The target was the alkyl hydroperoxide reductase/thiol specific antioxidant/Mal allergen protein of Mucilaginibacter paludis.

Target sequence: MRRIALLNMRQLVLLLFSAATSMLGYAQQVKIITSNQLNSRFKKGEDTTYVVNFWATWCSPCIKELPSFEKLKKHNFIKPVRVILVSTDLRKKDLSYISAFVKKYHLTDDLYLLDEEPADYLSAISSKWTGSLPATLIIKPRKNNRAFYNRPLSYEELVSIIDAD

Starting antibody Fv, numbered sequentially along each chain: VH: QVQLQQPGAELVQPGTSVRLSCKASGYTFEDSFIHWVKQRPGQGLEWIGEISPEKGYTNYNEKFKTKATLTVDKSSSTAYMQLSSLTSEDSAVYYCTREEIPSIAMDYWGQGTLVTVSA VL: DIQMTQSPASLSASVGETVTITCRASGNFFVGVAWYQQKQGKSPQLLVYNIGNLGDGVPSRFSGSESGTQYSLKINSLQPEDFGSYYCQHFSYGSHTFGSGTKLELK

All structures and outcomes here came from comparing computer predictions, and none was measured.

Relative to the starting baseline, VH K55S + VH S103P + VL F30N was predicted to bind far worse. Originally, VH K55 formed a salt bridge with target D115, VH S103 hydrogen-bonded to target Y112, and VL F30 lay against target L72, K73 and V83. The new design could not be placed reliably on the target, so its contacts offered no explanation, and it was dropped.

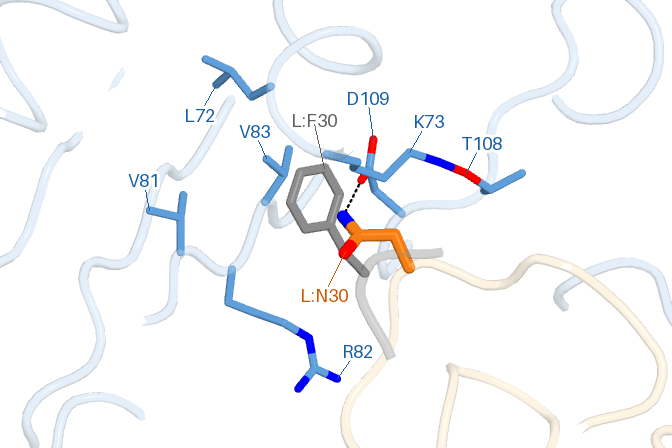
VL F30N, with the old side chain gray, the new one orange, and target residues including L72, K73 and V83 blue. Here and below, any dashes link polar atoms that lie close in one sampled model; the text goes by what most predictions agree on, which may be fewer bonds.

VH D31Q + VH P102L + VL S92N had about no effect on predicted binding. The pose shifted, and the leucine in CDR-H3 reached hydrophobic target residues L38, F42, Y50 and I84. VH Q31 hydrogen-bonded to target N36, while VL N92 found no lasting partner. Losses elsewhere, including the salt bridge from VH K55 to target D115, may have offset the new packing. The baseline stayed unchanged.

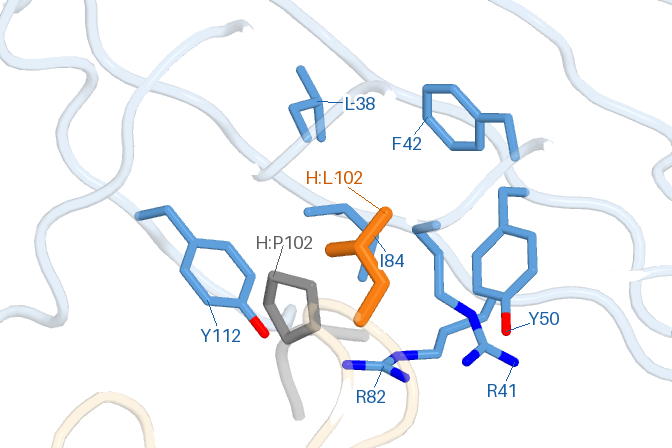
VH P102L among target L38, R41, F42, Y50, I84 and Y112, with the old binder laid onto the new pose.

Modelling of VH H35F + VH Y57R + VL G32F indicated severely impaired binding. VH Y57 had rested on target I32 and hydrogen-bonded to R91 and D115, whereas VH H35 and VL G32 had only grazed target K31 and R82, respectively. No dependable pose emerged. Crowding by the phenylalanines or repulsion between the arginine and target R91 were possible causes, and the swaps were discarded.

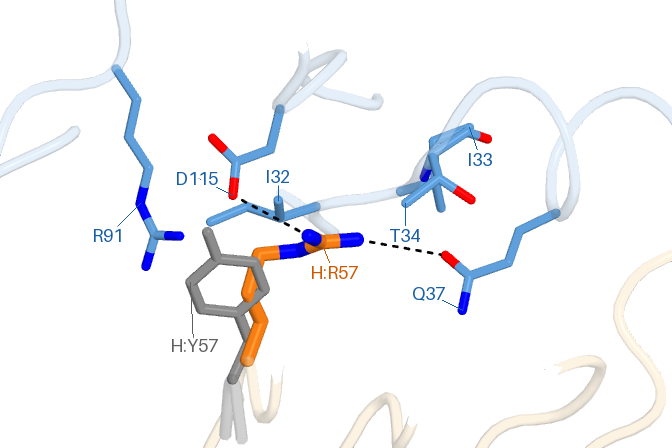
VH Y57R near target I32, R91 and D115.

VH E54R + VL F30N, compared with the baseline, was predicted to enhance affinity. VH R54 settled against target T34, which the glutamate had only brushed. VL N30 gave up the ring's contacts with target L72 and V83, stayed beside K73, met R82 and hydrogen-bonded to D109. A small polar group may have suited these charged surroundings, although neither swap was tested alone. Both entered the baseline.

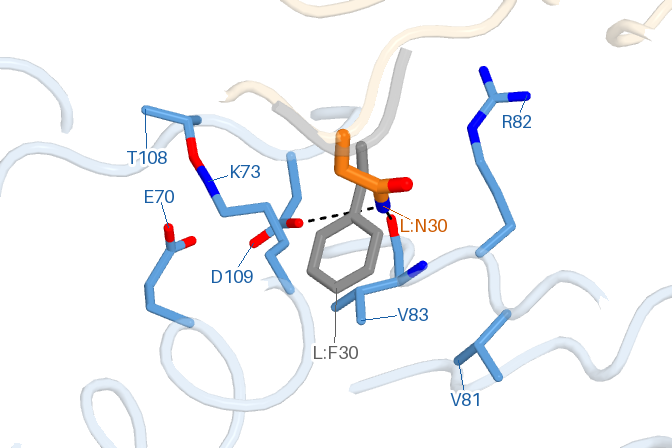
VL F30N beside target K73, R82, V83 and D109.

The modelled interface after VH K55I + VH I101V + VL F29I was much less stable. VH I55 traded the salt bridge with target D115 for contact with I32 and a backbone hydrogen bond to R91. The shorter VH V101 no longer reached target K43, and VL I29 lost the phenylalanine's contact with target T108. VH Y57 also let go of target D115. With losses so scattered, no single swap could be blamed, and none was kept.

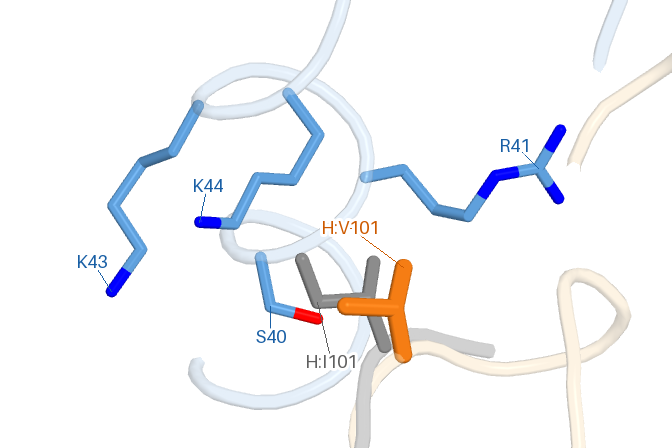
VH I101V alongside target S40, R41, K43 and K44.

Relative to the baseline, VH Y57D + VL G32S + VL Y93S was expected to bind better. VL Y93 had engaged target Q28, but the serine nestled against target K31, D110 and Y112. It hydrogen-bonded through its own backbone to target D110 and through its hydroxyl to the backbone of L111, suggesting that a small residue let CDR-L3 approach this strand. VH D57 gained a salt bridge with target R91, despite sitting near the like-charged D115, and VL S32 still only skimmed target R82. All three swaps were carried forward.

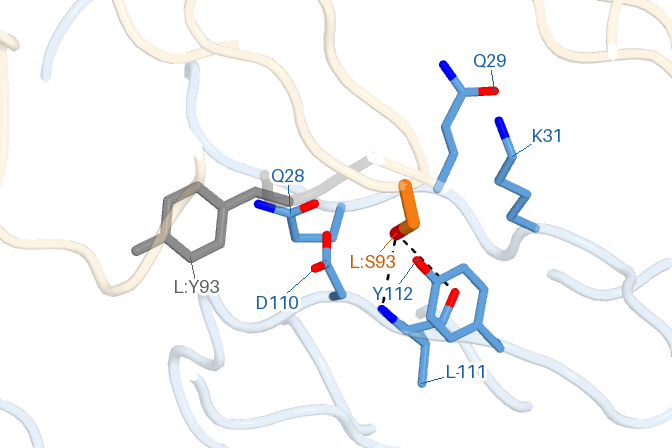
VL Y93S with target Q28, K31, D110, L111 and Y112, the old binder laid onto the new pose.

VH S103I + VL N30G + VL N53I weakened predicted binding. Lacking a hydroxyl, VH I103 lost the hydrogen bond to target Y112, and VL G30 had no side chain to rest against target K73. VL I53 made closer contact with target E46, but a hydrocarbon beside a carboxylate probably offered little compensation. The baseline was retained.

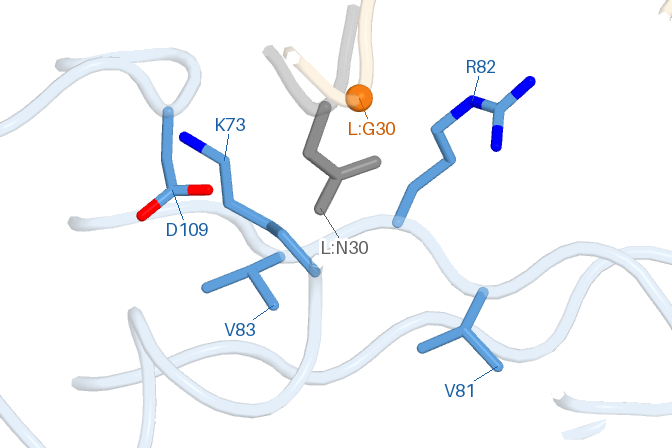
VL N30G near target K73, V81, R82 and D109.

For VH K55V + VL I51S + VL G94N, the model gave improved binding. Where the glycine had made only glancing contact, VL N94 lay against target Q28 and hydrogen-bonded to D109 and the backbone of Q29. VL S51 added a hydrogen bond to target R82, replacing an isoleucine with no steady partner. VH V55 leaned on target I32, giving up the lysine's salt bridge with D115 but also its likely repulsion from R91. Although VH D57 lost its salt bridge with target R91, the new contacts apparently outweighed the losses, and this design became the baseline.

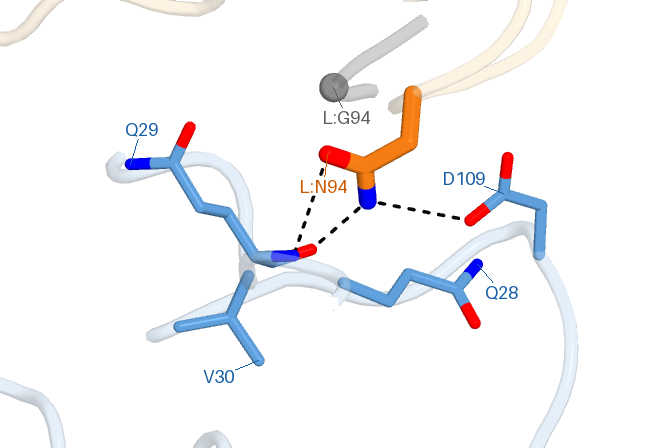
VL G94N among target Q28, Q29, V30 and D109.

VL F29Y + VL S51T, compared with that baseline, was predicted to roughly preserve affinity. VL T51 kept the hydrogen bond to target R82, as another hydroxyl side chain might. VL Y29 retained the backbone pairing with target K73 and contact with K74 and N76, though not H75. VL N30 lost its hydrogen bonds to the backbone of target L72 and K73 at no evident cost. Neither swap was adopted.

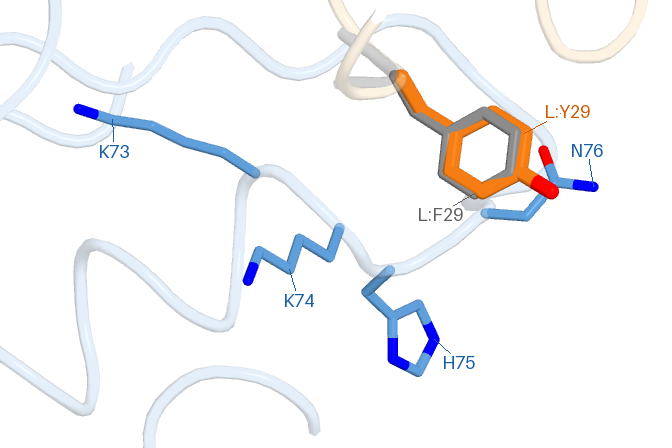
VL F29Y against target K73, K74, H75 and N76.

After VH D57Y + VH E99D + VL N30F, the computed interface was far less stable. VH D99, one methylene shorter than glutamate, lost the salt bridge with target K31. VL F30 touched target L72, K73 and V81 but could not reproduce the asparagine's hydrogen bonds to the target backbone. VH Y57 met target Q29 and K31 instead of I32. Lost polar pairing was a plausible cause, and the design was set aside.

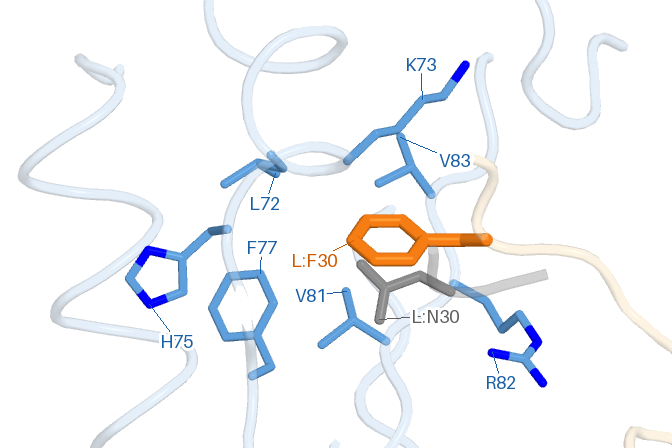
VL N30F beside target L72, K73, H75 and V81.

Against the baseline, VH D31N + VL Y49R + VL S93Y was expected to bind much worse. VH N31 kept its backbone hydrogen bond to target Q37, so the trouble more likely lay in VL. There, R49 lost the tyrosine's contact with target K43, perhaps through charge repulsion. The bulky VL Y93 hydrogen-bonded to target Q28 but forfeited the serine's bonds to D109, D110 and L111. The baseline stood.

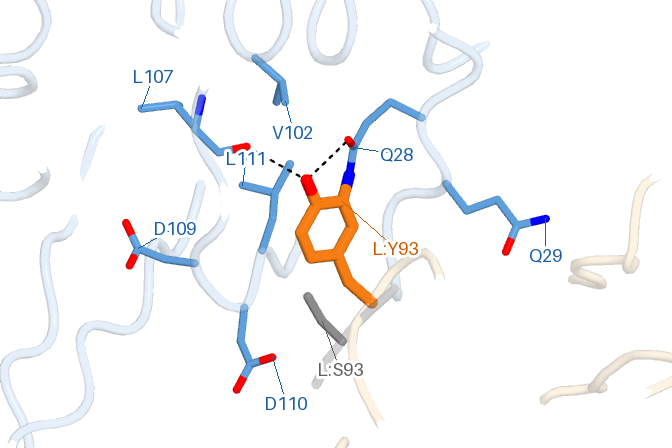
VL S93Y near target Q28, D109, D110 and L111.

VH F33Y + VH E99Y + VL S51N sharply weakened computed binding and was rejected. Both VH positions had served target K31, F33 by packing and E99 through a salt bridge, while VL S51 had hydrogen-bonded to target R82. Removing the lysine's charge partner while adding bulk around it may have been responsible, but the predicted pose was too uncertain to show this.

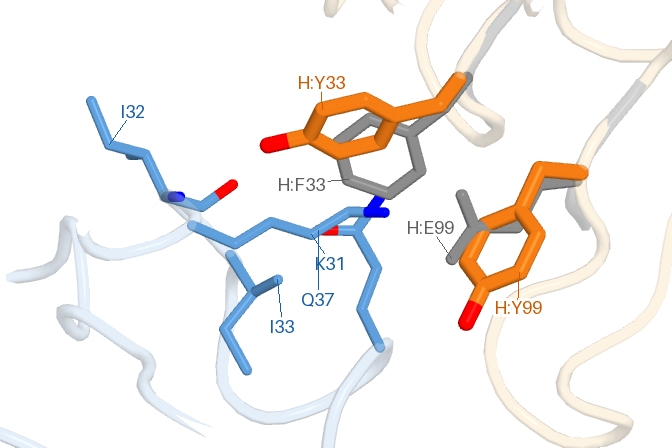
VH F33Y + VH E99Y near target K31, I32, I33 and Q37, with the variant laid onto the earlier design's pose.

The prediction for VH S103K + VL S93F was greatly impaired binding. Both serines had contacted target Y112, and VL S93 had also hydrogen-bonded along target D109 to L111. No credible pose was found, so it remained an inference that large side chains could not replace these small hydroxyl-bearing ones. Both serines stayed in the baseline.

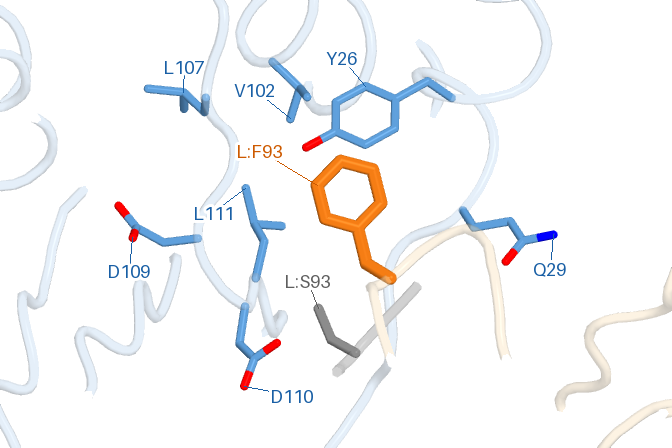
VL S93F with target Q29, V102, L107, D109, D110 and L111.

VL Y49R + VL S93G + VL N94K, compared with the baseline, was predicted to reduce affinity greatly. VL R49 again failed to hold target K43. VL G93 lost the serine's bonds along target D109 to L111, suggesting that small size alone was insufficient. VL K94 made only a backbone hydrogen bond to target Q29 and lost contact with D109, despite their opposite charges. These swaps were not kept.

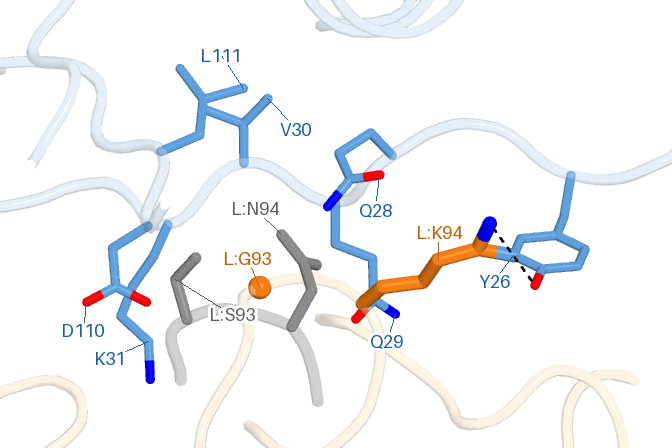
VL N94K + VL S93G near target Q28, Q29, K31, D110 and L111.

The best design overall was VH E54R + VH K55V + VH Y57D + VL F30N + VL G32S + VL I51S + VL Y93S + VL G94N. It was predicted to bind far better than the start, with a confidently modelled interface.

Final sequence: VH: QVQLQQPGAELVQPGTSVRLSCKASGYTFEDSFIHWVKQRPGQGLEWIGEISPRVGDTNYNEKFKTKATLTVDKSSSTAYMQLSSLTSEDSAVYYCTREEIPSIAMDYWGQGTLVTVSA VL: DIQMTQSPASLSASVGETVTITCRASGNFNVSVAWYQQKQGKSPQLLVYNSGNLGDGVPSRFSGSESGTQYSLKINSLQPEDFGSYYCQHFSSNSHTFGSGTKLELK

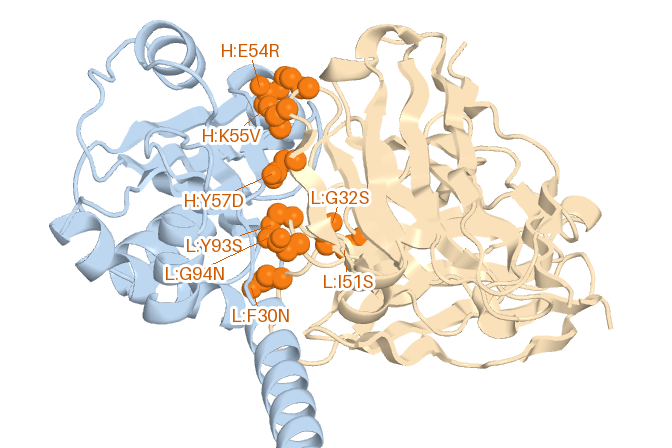
The whole final complex, with the target pale blue, the binder pale orange and side chains that differ from the start as orange spheres.

The predictions favored compact hydrogen-bonding side chains in VL: S93 and N94 around target Q29 and D109 to L111, N30 at the backbone of target L72, K73 and H75, and serine or threonine at 51 facing target R82. They also favored aromatic rings at VL 29 and VL 49, beside target K74 and K43 respectively.

In VH, the favored design held target K31 with acidic E50 and E99 and aromatic F33. VH R54 paired with target D115, and VH V55 and D57 rested on target I32. VH I101, P102 and I104 covered the target stretch from Q37 to K43, while VH S103 offered its hydroxyl to target Y112.

The predictions disfavored designs with an aromatic residue or glycine at VL 93, a positive charge at VL 49 or VL 94, or replacements for VH E99 or VH S103. Because every design combined swaps, these preferences were inferred from groups of changes, and none was established for a position alone.